Fitting a Minibinder to the Surface of CcmA

A protein surface that mixes exposed aromatic rings with arginines and lysines poses an awkward chemical problem. A binder must cover the nonpolar patches while leaving the charged groups with either water or a suitable partner. Such a site lies on the heme ABC exporter ATP-binding protein CcmA, the target here for a 74-residue minibinder.

Target sequence: MLTRLDIKALSLSRGERRLFNGLSFCLSAGEAAALTGANGAGKTSLLRAVAGFIRPDAGTIVFHGPEGVMEAETARRSALHLLGHHEGLKPQRTARQELGFQIEWLGGSAEAMDAAVARLKLAPLLDLETRKLSAGQRRRLSLARLVAAPRALWLLDEPLAPLDEVWRSVAAELMAEHLAGGGMVLAAVHDPLPVAARSLDLGGVR

Starting binder sequence: VKPWVYMLGDLVVIKLRDEKTGKIIEYNIDLFDYSLEEQKEIIKELYEIVEKLDKGEDEAIKELEEVVKRVENR

Modelled complex:
Amino acid sequence: MLTRLDIKALSLSRGERRLFNGLSFCLSAGEAAALTGANGAGKTSLLRAVAGFIRPDAGTIVFHGPEGVMEAETARRSALHLLGHHEGLKPQRTARQELGFQIEWLGGSAEAMDAAVARLKLAPLLDLETRKLSAGQRRRLSLARLVAAPRALWLLDEPLAPLDEVWRSVAAELMAEHLAGGGMVLAAVHDPLPVAARSLDLGGVR
Amino acid sequence: VKPWVYMLGDLVVIKLRDEKTGKIIEYNIDLFDYSLEEQKEIIKELYEIVEKLDKGEDEAIKELEEVVKRVENR
């Protein structure tokens, strides 16, 4: 089980543009961090680097479990959820098919899926094609994945943006429960997270 | 193979799992250096390939690999 994320002297660029240089912080079990900064400050790129999709120019990203340093690929495969800004859903799958596929992929159970469907009131949506759902409905589907297949580290890119206030409250409860269970949240946001979180301003690290 | 596709801005991630062995192959397709119009065209091509894969047309893996090579060699 992942217990800490440790980022030391991390520098990222996209093309020829330096996004930030020398970023250091750690995130421990039960903690949340909110990534802030102007558009283009590298919030999404930091999430991509933690997830292993881009390589930093310099520095390290280290994952810790109860017995010490975890191999990064193992941690990324087994201990992370990534909730992107735009969900790339299959055009021909129903919400039921896609959610079930993702939960099975991630090692979740049918019971956990049923509970998540109930929690997020997805039953009326399950037989609709996922491409036909609104952005908010697709985000609710993604939230169901997060809770149905538990992972210690949540990497969230603008997680509340497509949600109305009712569903923002539900997402806040899910985040609070995750943190209370010893999970971690690293989120790119424009608005404050609805849980206690450290603020990490990427605009100040350039 | 049943693909999982997700997008992180201008990064497209396609994961394939072999239905018999469970082996996972991951393709990271970074479109950062393409214009918005070029990105739209490549993404459309990728979704057509993904649709073929989702239907069980596994020969489309070669089409996917060709797109990946083209993007990597830009």

All structures are predicted, and each verdict on binding is computed from them rather than measured. Every variant is built from and compared with the reference, the best design so far, which is initially the starting sequence. Mutations are always in the binder.

1. Asparagine in place of Arg17, on the second strand, is predicted to destabilize the complex severely. The arginine lies against the target's Trp105, hydrogen bonds to that residue's backbone and forms a salt bridge with neighboring Glu104. The variant has no reliable modelled placement, so its contacts cannot be read. Asparagine may simply be too short to reach along the tryptophan.

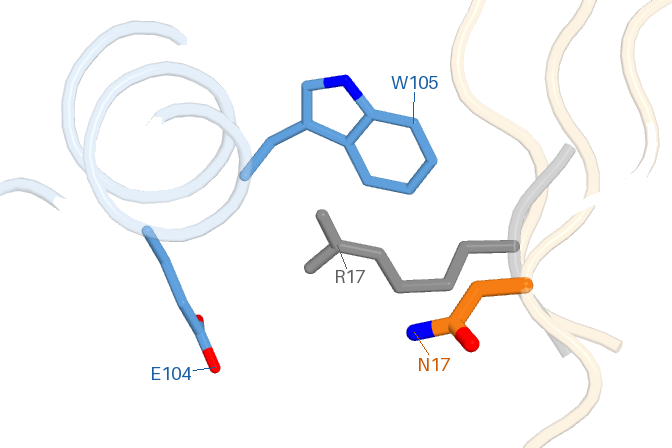
Asparagine in place of Arg17 near target Glu104 and Trp105, with the old side chain gray, the new one orange and the target's residues blue. The close-ups each come from a single predicted structure, whose polar contacts are dashed; the text counts only contacts that most of the models share.

2. Leucine in place of Trp4, on the first strand, together with methionine in place of Glu26, on the third, is predicted to stabilize the complex. Leucine keeps the tryptophan's contacts with target Phe101, Gln102 and Trp105 but gives up Leu106 and Arg145. Methionine settles against target Phe53, which the glutamate only grazes. A flexible nonpolar chain plausibly suits that ring better than a carboxylate, although neither mutation can be credited alone. Both enter the reference.

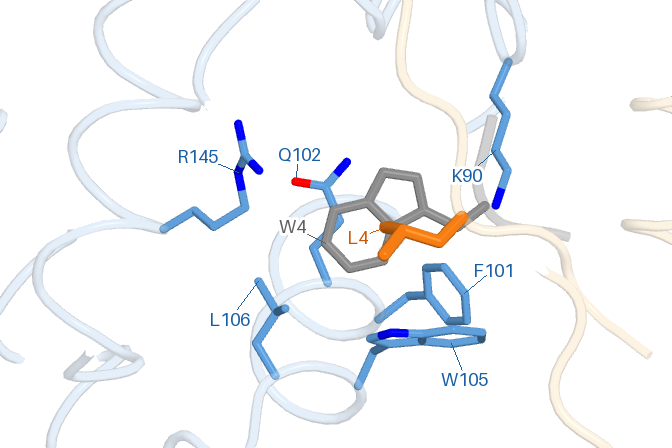
Leucine in place of Trp4, with target residues including Phe101, Gln102, Trp105 and Leu106.

3. With phenylalanine in place of Lys15, on the second strand, the prediction is a more stable complex. The lysine touches only Trp105 of the target, whereas phenylalanine reaches both Trp105 and Phe53. The gain probably comes from spanning these aromatic side chains with a ring that sheds water readily. This variant becomes the reference.

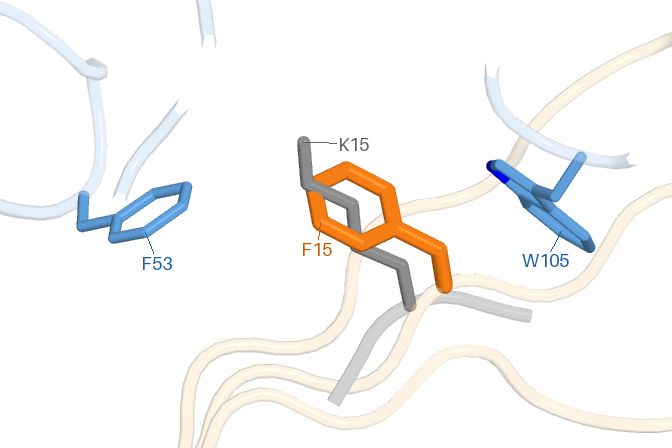
Phenylalanine in place of Lys15, with target Phe53 and Trp105.

4. Tyrosine in place of Pro3 and glycine in place of Leu11 are together predicted to destabilize the complex. In the N-terminal loop, tyrosine preserves proline's contact and backbone hydrogen bond with target Lys90. On the second strand, Leu11 rests against target Arg48 and Phe53, while glycine scarcely reaches Arg48. Lost packing and a more flexible strand are likely costs, though the tyrosine may contribute. Neither mutation is kept.

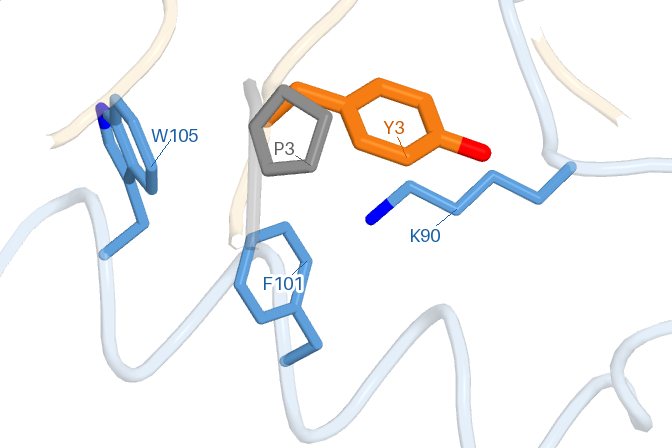
Tyrosine in place of Pro3, with target Lys90, Phe101 and Trp105.

5. Glutamine in place of Val5, on the first strand, is predicted to destabilize the complex greatly. Valine's contact with target Leu89 gives way to one with Gly88, and the binder's Phe32 loses touch with target Gly15. Valine favors strands and suits a leucine neighbor, so a longer, polar residue may compromise both shape and packing. The reference keeps Val5.

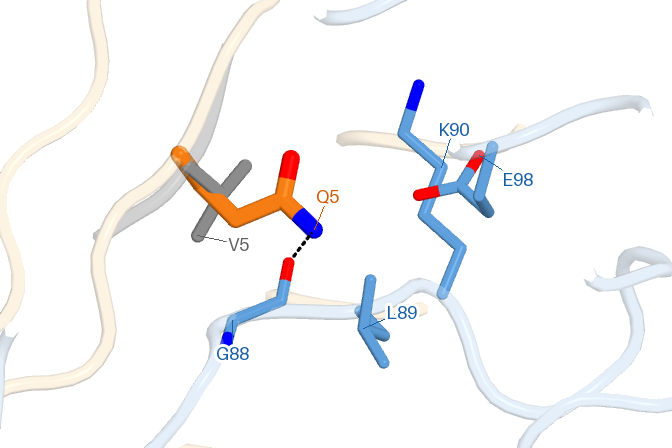
Glutamine in place of Val5, with target Gly88, Leu89, Lys90 and Glu98.

6. For alanine in place of Leu8 and leucine in place of Glu51, a large destabilization is predicted. Loop residue 8 retains its backbone hydrogen bond to target Arg48, but alanine cannot reach Phe53 and Leu82 as leucine does. In the binder's helix, Glu51 only brushes target Gln92, and its replacement finds no lasting partner. The uncovered hydrophobic patch seems the likelier cause, but the mutations are not tested separately. Both are dropped.

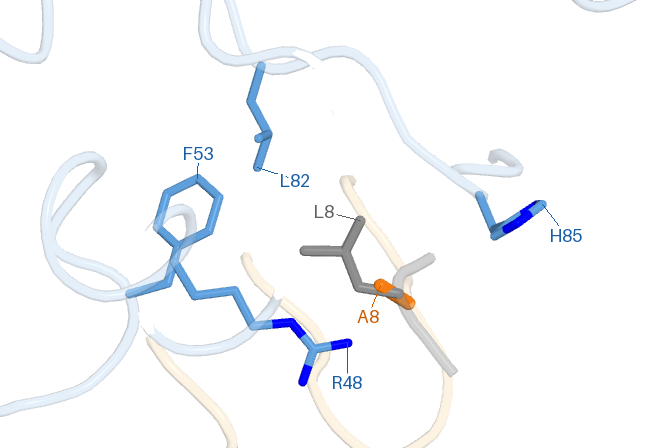
Alanine in place of Leu8, with target Arg48, Phe53, Leu82 and His85.

7. Threonine in place of Ile24, on the third strand, leaves the predicted stability essentially unchanged. Isoleucine leans on target Arg77, whereas threonine makes only glancing contact with Trp105. The Arg77 contact therefore appears to contribute little. The reference stands.

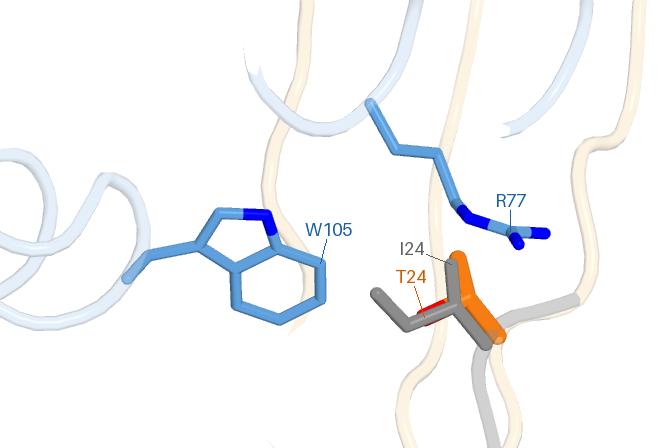
Threonine in place of Ile24, with target Arg77 and Trp105.

8. A variant with isoleucine in place of Tyr6 and glycine in place of Arg17 is predicted to form a less stable complex. Isoleucine, on the first strand, still meets target Phe53 and Leu82, but glycine loses nearly all of arginine's contact with target Trp105. That loss fits a need for reach at position 17, although isoleucine may also fill the tyrosine's space less well. The variant is set aside.

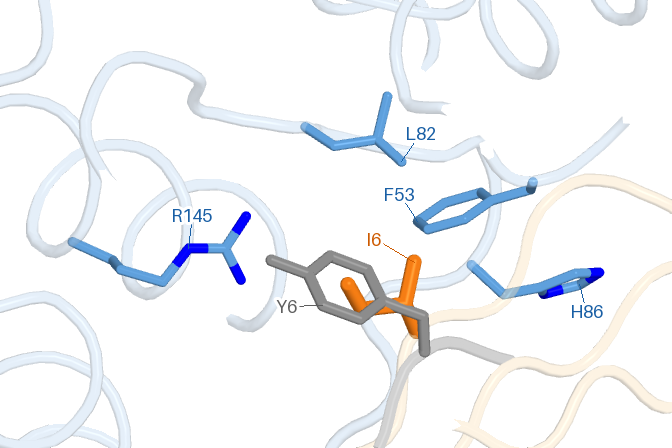
Isoleucine in place of Tyr6, with target Phe53, Leu82, His86 and Arg145.

9. Putting aspartate in place of Leu11 and methionine in place of Phe15 is predicted to destabilize the complex. These positions keep their respective contacts with target Arg48 and Trp105, but both lose Phe53. The binder's Asp11 and Asp30 gain salt bridges to Arg48, while its Asp10 loses that pairing. Rearranged charge pairs apparently do not compensate for reduced cover of the aromatic ring. The reference is retained.

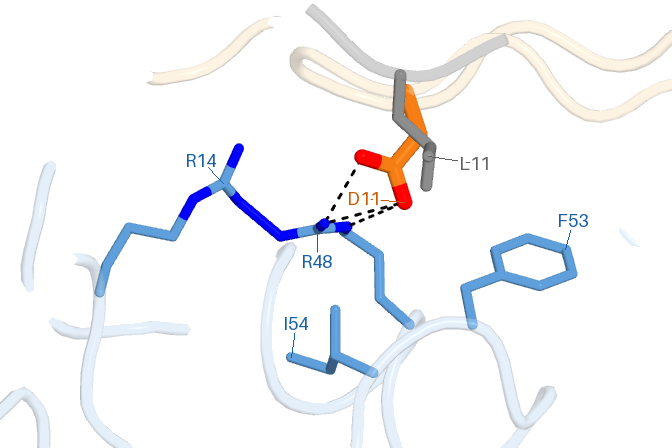
Aspartate in place of Leu11, with target Arg14, Arg48, Phe53 and Ile54.

10. Arginine in place of Val13, combined with tyrosine in place of Asn28, is predicted to destabilize the complex severely. In the reference, Val13 on the second strand touches target Phe53, and Asn28 on the third hydrogen bonds to that residue's backbone. The variant cannot be positioned on the target with any certainty. Either larger side chain might crowd Phe53, and arginine would bring charge into a nonpolar cluster. Neither is carried forward.

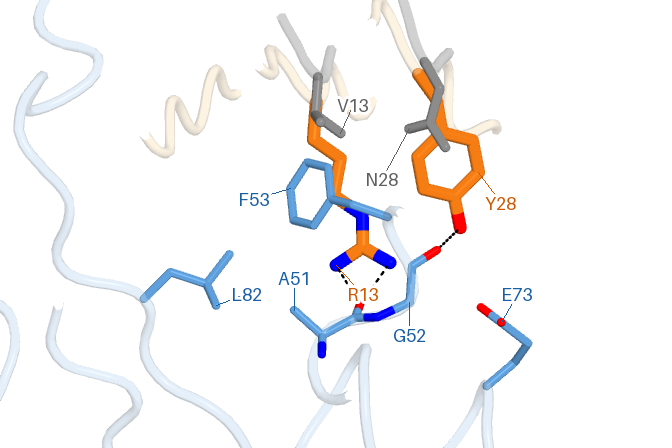
Arginine in place of Val13 and tyrosine in place of Asn28, with target residues including Gly52, Phe53 and Leu82.

11. With methionine in place of Pro3 and serine in place of Tyr6, predicted stability falls sharply. Methionine keeps the backbone hydrogen bond to target Lys90 but loses proline's packing there. Serine gives up tyrosine's contacts with target Phe53 and Leu82 and merely skims Glu87. A small polar residue probably leaves this patch underfilled, though the change at position 3 may share the cost. Both mutations are discarded.

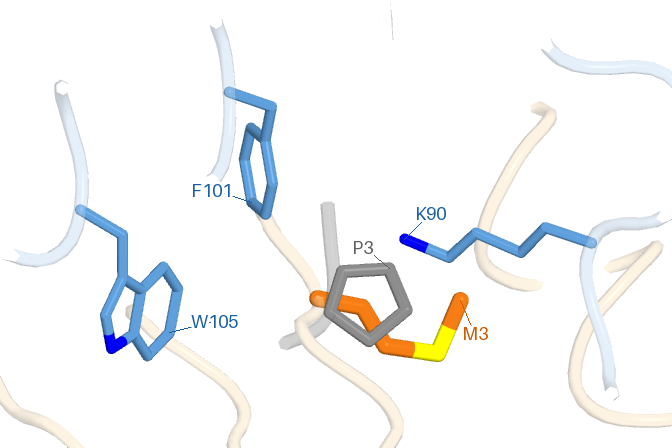
Methionine in place of Pro3, with target Lys90, Phe101 and Trp105.

12. Glutamate in place of both Pro3 and Arg17 is predicted neither to stabilize nor to destabilize the complex appreciably. Glu3 keeps proline's contacts with target Lys90 and adds a salt bridge to it, while Glu17 still lies along target Trp105. This suggests that length matters more than positive charge at position 17, unless the new salt bridge masks a loss. The reference does not change.

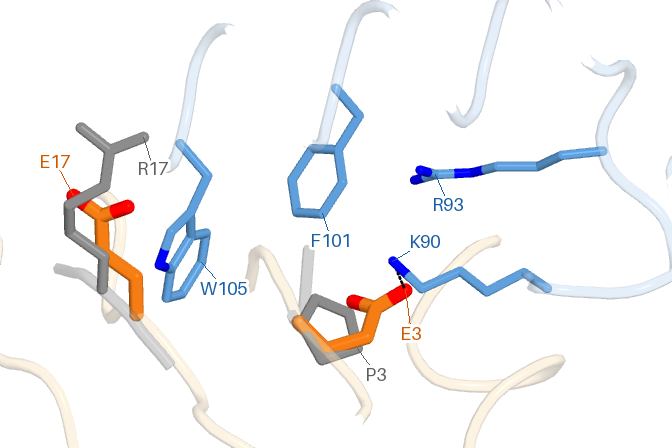
Glutamate in place of Pro3 and Arg17, with target Lys90, Arg93, Phe101 and Trp105.

13. Asparagine in place of Met7, on the first strand, and isoleucine in place of Phe32, in a loop, are predicted to stabilize the complex. Asparagine trades methionine's contact with target Leu89 for faint ones with His86 and Gly88. Isoleucine meets target Arg14 and Gly15, as phenylalanine does. Elsewhere, binder Asp10 gains a backbone hydrogen bond to Arg14, and binder Leu8 and Glu51 come to rest on target Arg48 and Gln92, respectively. Binder Leu11 and Ile24 part from target Phe53 and Arg77. These mixed changes do not clearly explain the gain. Both mutations join the reference.

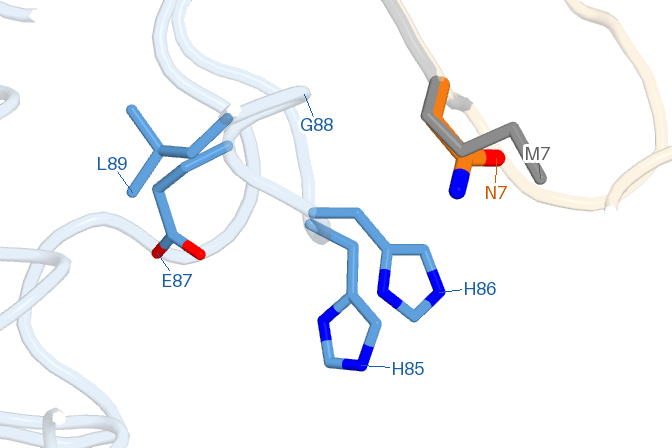
Asparagine in place of Met7, with the target segment from His85 to Leu89.

14. Alanine in place of Arg17, paired with leucine in place of Asp30, is predicted to be strongly destabilizing. Alanine hardly reaches target Trp105 and loses the hydrogen bond to its backbone. Leucine, on the third strand, forfeits aspartate's salt bridge with target Arg14 and makes no persistent contact. The binder shifts, and its Asp10 loses the backbone hydrogen bond to Arg14. Weakening separate anchors at once may account for the size of the effect. The reference stays.

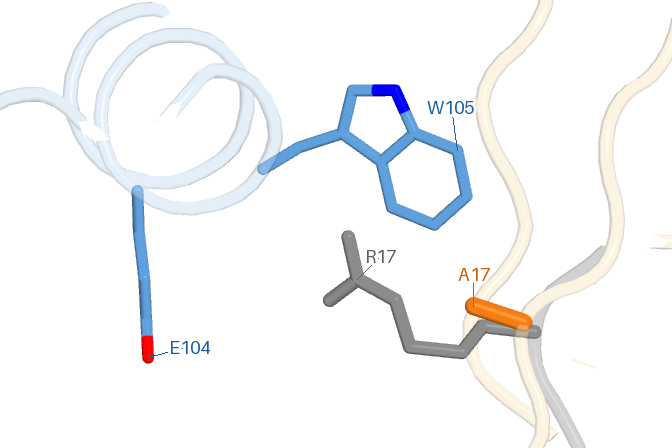
Alanine in place of Arg17, with target Glu104 and Trp105.

15. The combination of alanine in place of Phe15 and isoleucine in place of Arg17 is predicted to destabilize the complex. Both new residues still touch target Trp105, but position 15 no longer reaches Phe53, and position 17 loses its hydrogen bond to the Trp105 backbone. Either loss could be responsible, and merely touching the tryptophan seems insufficient. Neither mutation is adopted.

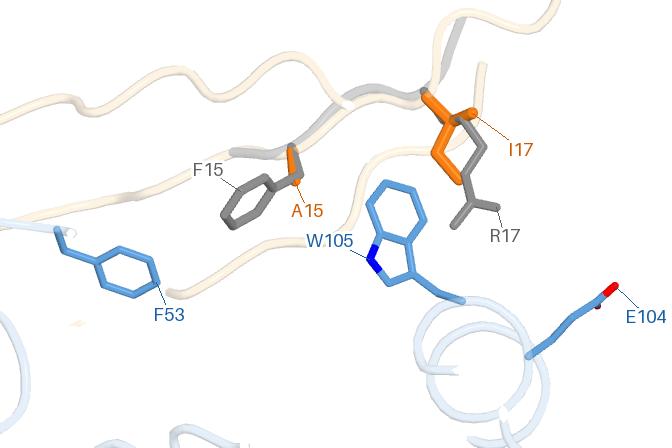
Alanine in place of Phe15 and isoleucine in place of Arg17, with target Phe53, Glu104 and Trp105.

16. Phenylalanine in place of Ile32, with glutamate in place of Tyr47, makes little difference to predicted stability. The restored phenylalanine meets target Arg14 and Gly15, like isoleucine. In the helix, glutamate keeps tyrosine's contact with target Pro91 and adds Leu89, which binder Val5, Asn7 and Val50 also now touch. These gains may be offset as binder Asp10 loses its backbone hydrogen bond to Arg14 and binder Glu51 leaves target Gln92. The reference is kept.

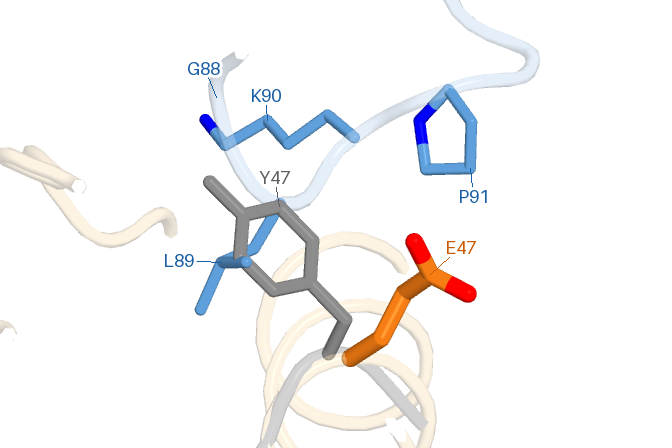
Glutamate in place of Tyr47, with target Gly88, Leu89, Lys90 and Pro91.

The best design overall is variant 13, which carries Leu4, Asn7, Phe15, Met26 and Ile32. Its interface is modelled with confidence, and its complex is predicted to be far more stable than that of the starting binder.

Final binder sequence: VKPLVYNLGDLVVIFLRDEKTGKIIMYNIDLIDYSLEEQKEIIKELYEIVEKLDKGEDEAIKELEEVVKRVENR

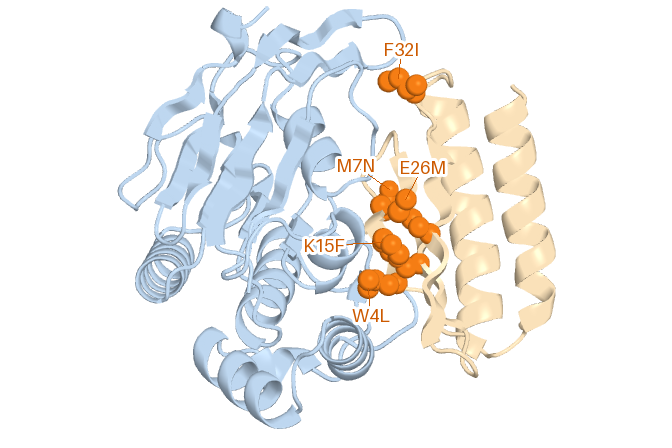
The whole final complex, with the target pale blue, the binder pale orange and the side chains that differ from the start as orange spheres.

Against this target, the predictions favor a sheet that lays nonpolar side chains over the exposed aromatic residues. Binder Tyr6 and Leu8 supply bulk against target Phe53 and Leu82, with compact Val13 and flexible Met26 completing the cover of Phe53. An aromatic ring at binder position 15 links that patch to target Trp105, and binder Leu4 continues the surface to Phe101. Position 5 favors valine over glutamine, and position 17 appears to need a long side chain beside Trp105.

Around this center, the favored design meets the target's positive charges with acids: binder Asp10 pairs with Arg14 and Arg48, Asp30 with Arg14, and Asp54 with Lys90 and Arg93. Binder Asn28 hydrogen bonds to the Phe53 backbone, while positions 24 and 32 seem more tolerant. Much of the evidence comes from paired mutations, but the predictions argue against small residues at binder positions 6, 8, 11, 15 and 17, against enlarging 13 and 28 together, and against trading cover of Phe53 for an added salt bridge.